# Antibody substitutions against a Nocardioides DUF1801 protein

The target was the DUF1801 domain-containing protein from Nocardioides.

Target sequence (residues cited without a prefix): MARKFADVESYLASFPDDVRAVLEAVRRAVLRAVPDAEETIAYDMPTYRLDGTALVHFAGWTTFVSLYPMPVFEGALETELAAYRATRGTGRFPLDRPIPYDLIEQVVRAMAAARS

Starting antibody Fv (heavy chain H: and light chain L:, each numbered sequentially): VH: EVKLHQSGAELVNPGASVKISCKAPGYSIANYFMEWVKQRPGHGLEWIGEILPLSGFTNYNEKFKDKATFTADTSSNTAYMQLSSLTSDDSAVYYCAKDGYAYWGQGTTVTVSS VL: DIELTQSPSSMYASLGERVTITCKASQDIINALNWFQQKPGKSPKTLIYHASKLADGVPSRFSGSGSGQDYSLIISSLEFEDMGIYYCLQDFGEAETFGGGTKLELK

All structures and binding changes described here were computational predictions, not experimental observations.

## 1. L:p.Glu94Arg

In CDR-L3, L:Glu94 lay against the target's Trp61, Thr62 and Phe64 and hydrogen-bonded to the backbone and side chains of Thr62 and Thr63. Substituting arginine was predicted to diminish binding, so the starting design remained the current lead. Arginine kept only the Phe64 contact, probably because it could not accept hydrogen bonds from the threonine loop as a carboxylate could.

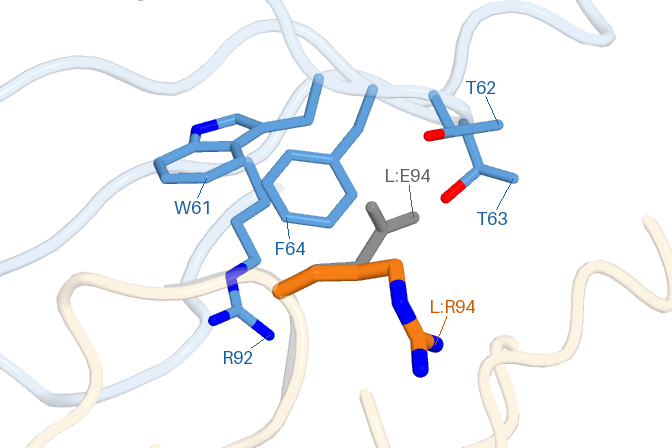
L:p.Glu94Arg beside Trp61, Thr62, Thr63 and Phe64, with the old side chain gray, the new one orange and target residues blue. In every panel, a dashed line is a polar contact in that particular model; a bond that most other predictions lack is treated as absent in the text.

## 2. H:p.Asn31Ser

H:Asn31 of CDR-H1 made a backbone-to-backbone hydrogen bond with Ala83 in a target helix. With serine, computed binding was essentially unchanged, and the substitution was not kept. Serine only grazed Ala82 and Ala83, suggesting that the original bond contributed little.

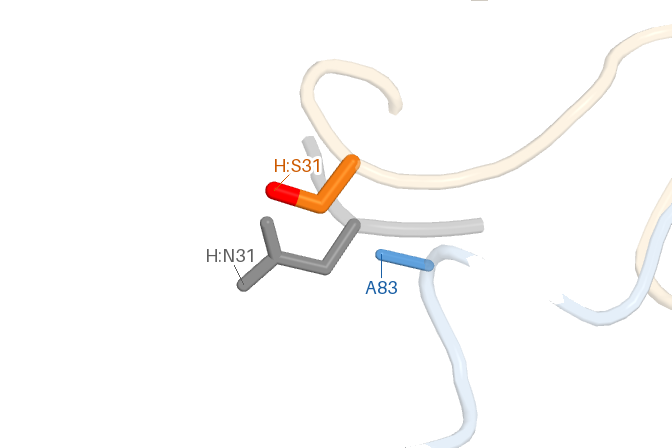
H:p.Asn31Ser near the target's Ala83.

## 3. H:p.Gly100Val

H:Gly100 of CDR-H3 brushed the target loop from Arg85 to Arg88. Valine brought a predicted loss and was dropped. The mutant could not be placed reliably on the target, so no contacts explained the result; there may have been little room for a side chain.

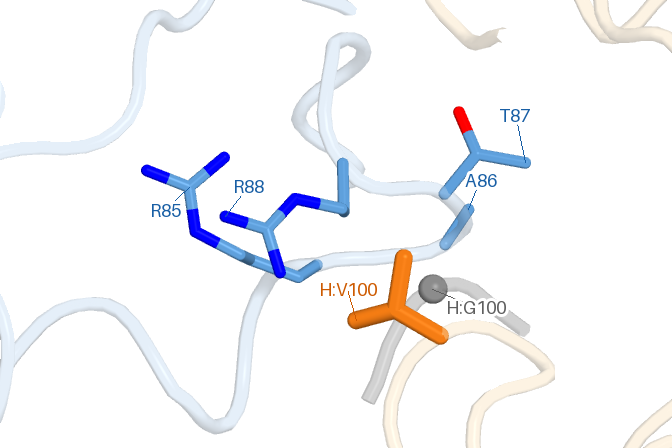
H:p.Gly100Val beside Arg85, Ala86, Thr87 and Arg88.

## 4. H:p.Ser55Phe

H:Ser55 of CDR-H2 made only glancing contact with Arg97. Computed binding went down with phenylalanine, and serine stayed. The ring did rest against Arg97, but its bulk perhaps cost this part of the CDR more than the contact returned.

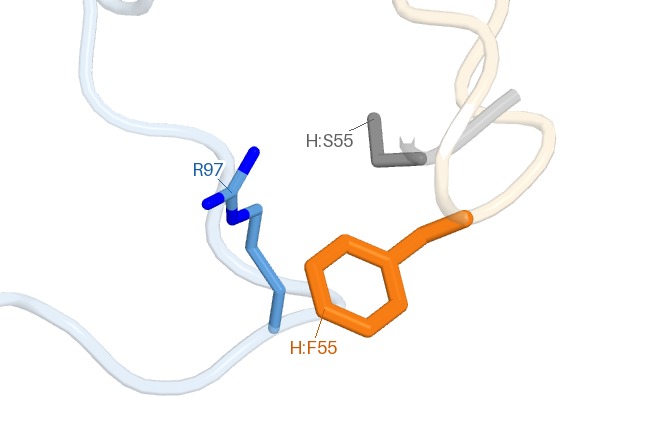
H:p.Ser55Phe next to the target's Arg97.

## 5. L:p.Glu96Gln

L:Glu96 of CDR-L3 formed a salt bridge with Arg92 on a target strand. Its neutral counterpart, glutamine, was predicted to boost binding, and this mutant became the current lead.

Glutamine merely skimmed Ala86, Thr87 and Arg92, so new contacts did not explain the gain. Because H:Glu50 already paired with Arg92, burying another carboxylate nearby may have cost more in lost hydration than its salt bridge repaid.

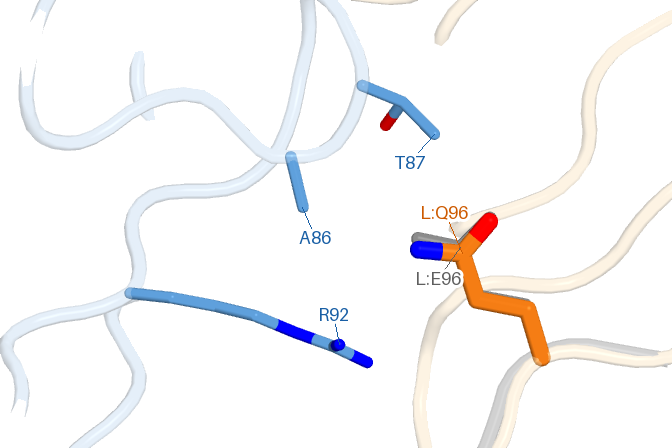
L:p.Glu96Gln with Ala86, Thr87 and Arg92.

## 6. L:p.Tyr49Asn

The framework residue L:Tyr49 leaned on Val72 and Arg88. Asparagine gave a predicted loss, leaving the current lead in place. It held no stable target contact, and the antibody sat differently on the target. The loss may therefore have reflected the changed arrangement as much as the missing ring.

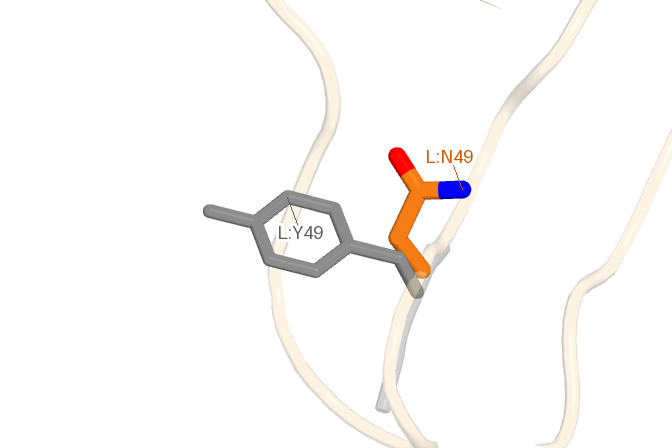
L:p.Tyr49Asn, with the old binder overlaid on the new pose and no target residue near enough to draw.

## 7. H:p.Phe57Ile and L:p.Ala32Gly

H:Phe57 of CDR-H2 nestled against Thr63, Pro94 and Asp96, while L:Ala32 of CDR-L1 touched Tyr68. With isoleucine and glycine in their places, computed binding went down sharply, and both were discarded. No dependable bound structure emerged. Each substitution removed packing surface, a plausible cause, but this mutant could not separate their effects.

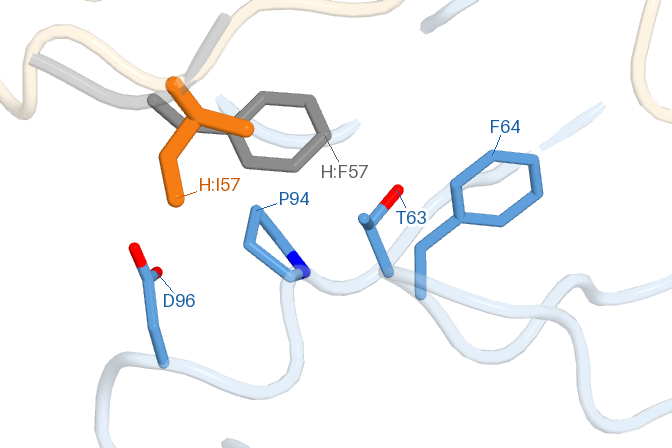
H:p.Phe57Ile among Thr63, Phe64, Pro94 and Asp96.

## 8. H:p.Leu52Tyr and L:p.Glu94Tyr

H:Leu52 of CDR-H2 lightly touched Ala83 and Pro94. L:Glu94 contacted Trp61, Thr62 and Phe64 and hydrogen-bonded to the Thr62–Thr63 loop. Tyrosine at both positions was predicted to diminish binding, and neither was kept.

H:Tyr52 lay against Arg97 and hydrogen-bonded to it. L:Tyr94 retained Trp61, Phe64 and a bond to Thr63, but lost the bonds to the loop backbone. Contacts of L:Ala32 with Tyr68 and L:Phe92 with Trp61 also disappeared. A need for those backbone bonds would fit mutant 1, although H:Tyr52 could have shared the blame.

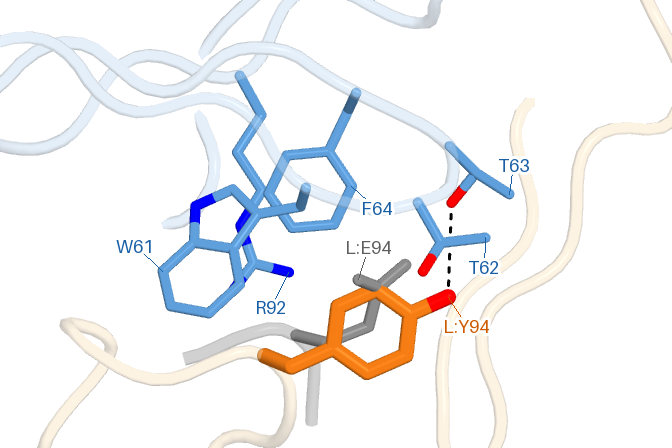
L:p.Glu94Tyr beside Trp61, Thr62, Thr63 and Phe64.

## 9. H:p.Phe57Asp

Aspartate replaced the H:Phe57 ring that covered Thr63, Pro94 and Asp96. The predicted loss was large, and the current lead stood. Modelling gave no trustworthy placement, but a short, charged side chain would probably cover proline poorly and could repel Asp96.

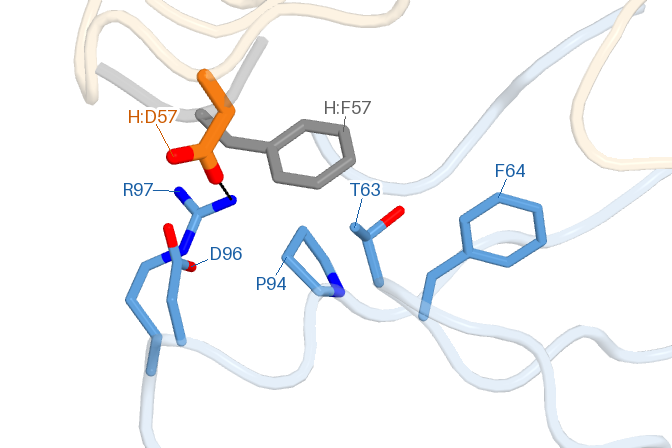
H:p.Phe57Asp with Thr63, Pro94, Asp96 and Arg97.

## 10. H:p.Phe57Val

Here H:Phe57, in contact with Thr63, Pro94 and Asp96, became the smaller but still hydrophobic valine. Computed binding went far down, and the mutant was set aside. Valine reached only Asp96, and H:Phe33 lost its contact with Tyr84, although H:Asn59 gained a hydrogen bond to Thr63. Hydrophobicity without the ring's reach appeared insufficient.

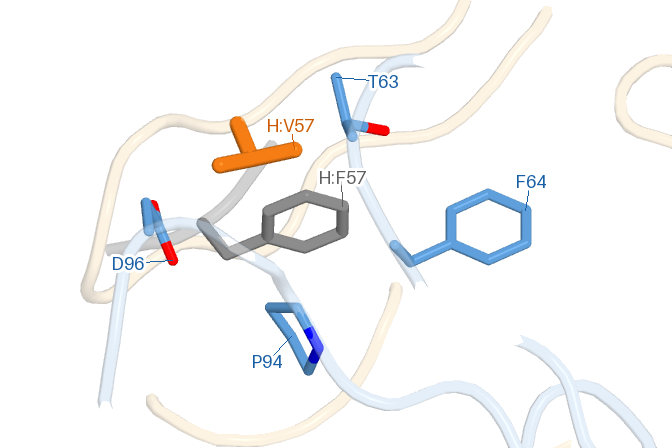
H:p.Phe57Val near Thr63, Phe64, Pro94 and Asp96.

## 11. H:p.Phe57Gln

Glutamine, neutral and flexible, took the place of H:Phe57 over Thr63, Pro94 and Asp96. It was predicted to diminish binding greatly and was not retained. The bound arrangement was too uncertain to read, but the result suggested that length could not stand in for a flat aromatic face.

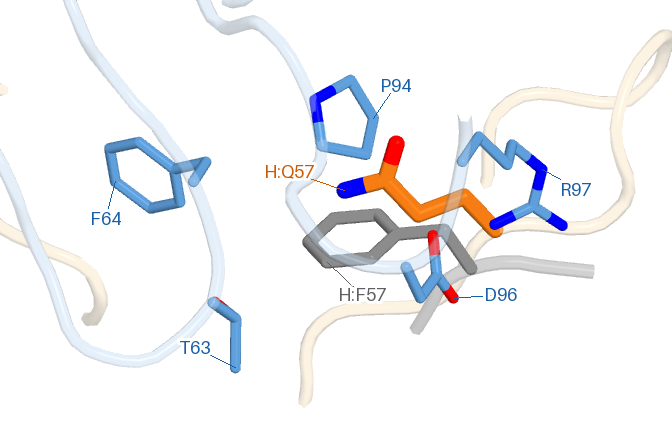
H:p.Phe57Gln alongside Thr63, Pro94, Asp96 and Arg97.

## 12. H:p.Phe57Tyr

Tyrosine added a hydroxyl to the H:Phe57 ring that lay on Thr63, Pro94 and Asp96. Computed binding went up, and this mutant, also carrying L:Gln96, became the current lead. H:Tyr57 preserved the packing and added a hydrogen bond to Thr63. The gain likely came from supplying a polar partner without giving up the aromatic surface.

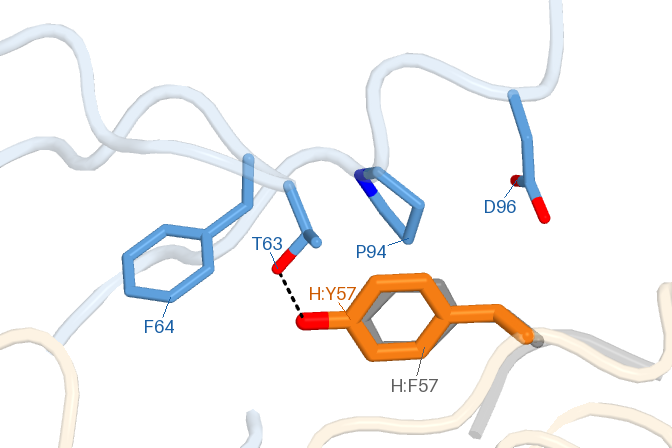
H:p.Phe57Tyr among Thr63, Phe64, Pro94 and Asp96.

## 13. L:p.Tyr49Asn

L:Tyr49, still against Val72 and Arg88, was changed to asparagine, this time with H:Tyr57 present. Predicted binding held about level, and the substitution was not adopted.

L:Asn49 touched Arg88, which also gained a salt bridge and a backbone hydrogen bond from H:Asp99 of CDR-H3. These may have offset the lost Val72 contact. Compared with mutant 6, this showed that a substitution's predicted effect could depend on its background.

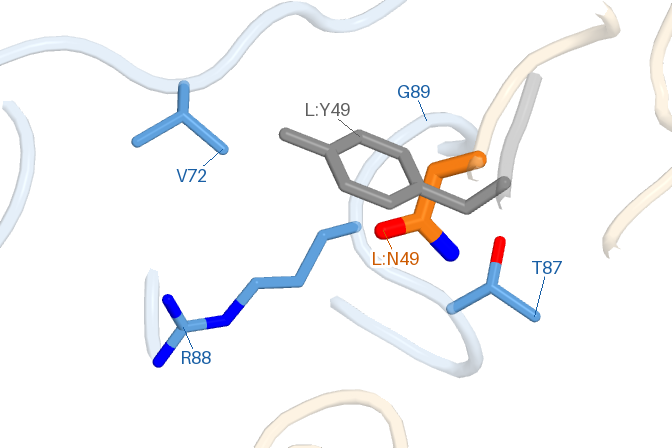
L:p.Tyr49Asn with Val72, Thr87, Arg88 and Gly89.

## 14. L:p.Ala32Gln

In the current lead, L:Ala32 just reached Tyr68 and Thr90. Glutamine produced no clear predicted gain or loss, so alanine stayed. The longer side chain pressed on Tyr68 and hydrogen-bonded to Thr90, but L:Ile30 lost its contact with His57. The changes plausibly cancelled out.

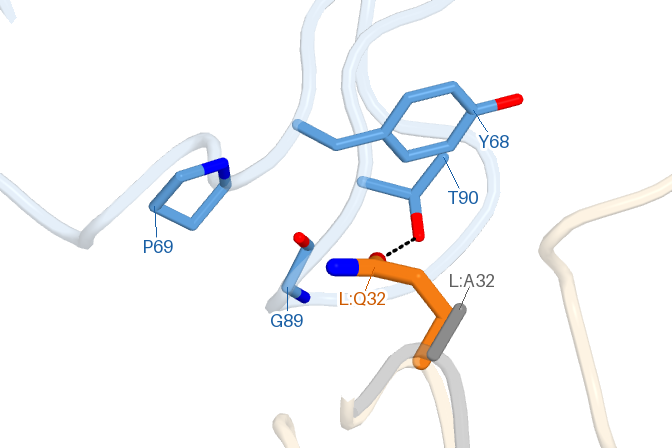
L:p.Ala32Gln beside Tyr68, Pro69, Gly89 and Thr90.

## 15. H:p.Gly100Lys

Lysine was introduced at H:Gly100, which skirted the Arg85–Arg88 loop. A large predicted loss followed, and glycine was kept.

Lysine formed a salt bridge with Glu78 and lay along Arg85, Thr87 and Arg88, bringing its positive charge close to that of Arg85. Elsewhere, H:Phe33 lost contact with Pro94 and L:Glu94 lost a hydrogen bond to Thr62. Together with the valine mutant, this suggested that bulk here disturbed the wider fit, with repulsion perhaps adding to the cost.

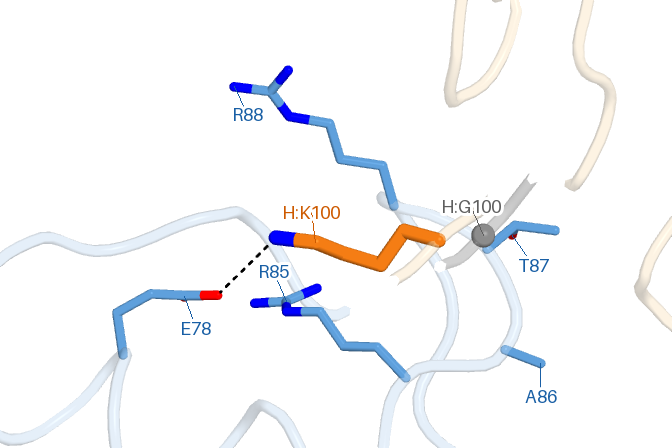
H:p.Gly100Lys near Glu78, Arg85, Thr87 and Arg88.

## 16. H:p.Ser55Gly and L:p.Tyr49Asn

H:Ser55 sat at the fringe of Asp96 and Arg97, and L:Tyr49 rested on Val72 and Arg88. Glycine and asparagine together were predicted to boost binding, and both entered the current lead.

H:Gly55 still made only faint contact, but neighboring H:Leu54 gained a backbone hydrogen bond to Arg97. L:Asn49 met Arg88, which again formed a salt bridge with H:Asp99. Since asparagine alone had been neutral in mutant 13, the gain seemed to require glycine, either by itself or in combination. Its flexibility may have let the backbone approach Arg97.

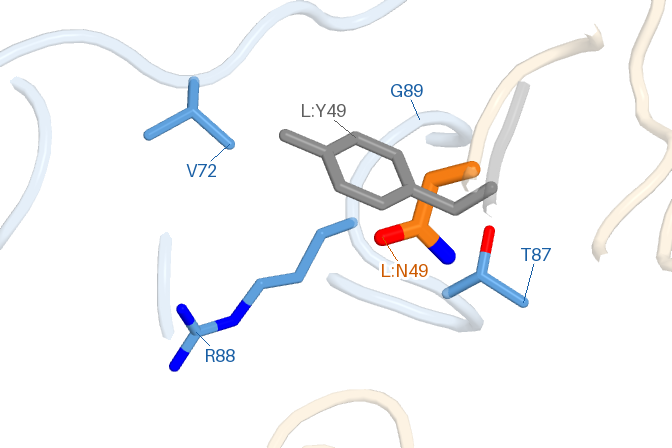
L:p.Tyr49Asn in the double mutant, with Val72, Thr87, Arg88 and Gly89.

## 17. H:p.Glu50Val and L:p.Ala32Gln

H:Glu50 of CDR-H2 formed a salt bridge with Arg92, and L:Ala32 lay against Tyr68. With valine and glutamine, computed binding went down steeply, so the current lead was retained. No reliable complex was obtained. Glutamine had been tolerated in mutant 14, on an earlier background, making removal of Arg92's remaining acidic partner the likelier cause, though valine was never tested alone.

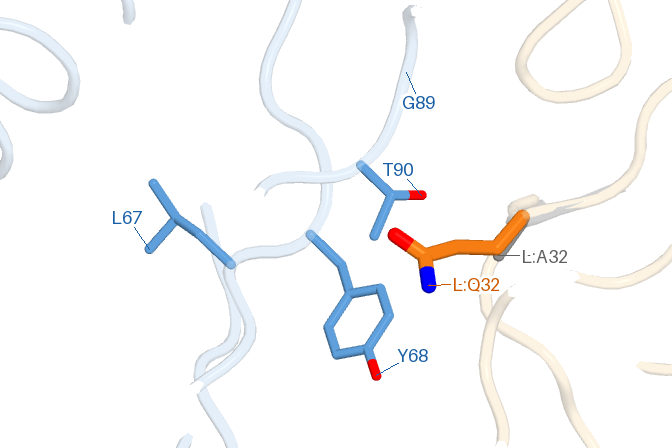
L:p.Ala32Gln, with the mutant overlaid on the earlier design's pose, near Leu67, Tyr68, Gly89 and Thr90.

## The final design

Mutant 16 was the best overall, with a large predicted gain over the start. It carried H:p.Ser55Gly, H:p.Phe57Tyr, L:p.Tyr49Asn and L:p.Glu96Gln.

Final sequence: VH: EVKLHQSGAELVNPGASVKISCKAPGYSIANYFMEWVKQRPGHGLEWIGEILPLGGYTNYNEKFKDKATFTADTSSNTAYMQLSSLTSDDSAVYYCAKDGYAYWGQGTTVTVSS VL: DIELTQSPSSMYASLGERVTITCKASQDIINALNWFQQKPGKSPKTLINHASKLADGVPSRFSGSGSGQDYSLIISSLEFEDMGIYYCLQDFGEAQTFGGGTKLELK

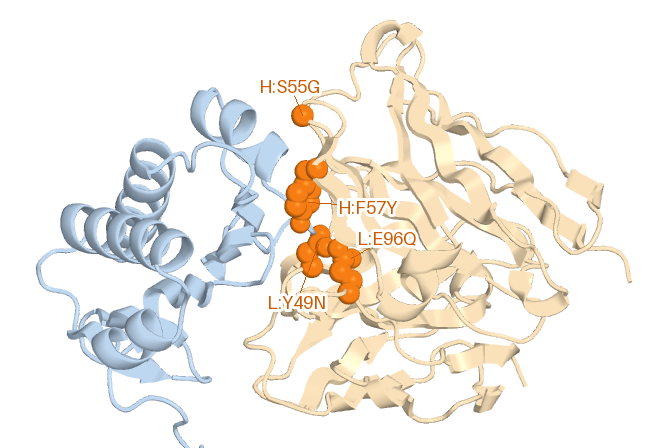
The final complex, with the target pale blue, the binder pale orange and side chains differing from the start as orange spheres.

## What the predictions favored

The clearest preference was for an aromatic ring at H:57 across Thr63, Pro94 and Asp96, ideally tyrosine with its bond to Thr63. The predictions also favored glutamate at L:94 for the Thr62–Thr63 loop, and glycine at H:100 and, alongside L:Asn49, at H:55. Arg92 appeared best served by acidic H:Glu50 with neutral glutamine at L:96, while Arg88 paired with H:Asp99.

Other parts of the modelled interface were never varied, so their preferences remained untested. These included H:Phe33 on Tyr84, Arg85, Arg92 and Pro94, the hydrophobic L:Ile30 and L:Phe92 around Tyr68, and L:Asp91 hydrogen-bonding to Thr87 and Thr90.

The predictions disfavored nonaromatic residues at H:57, added bulk at H:55 or H:100, arginine at L:94 and, less certainly, removal of the H:50 carboxylate. New contacts that came at the expense of established ones generally brought no predicted gain.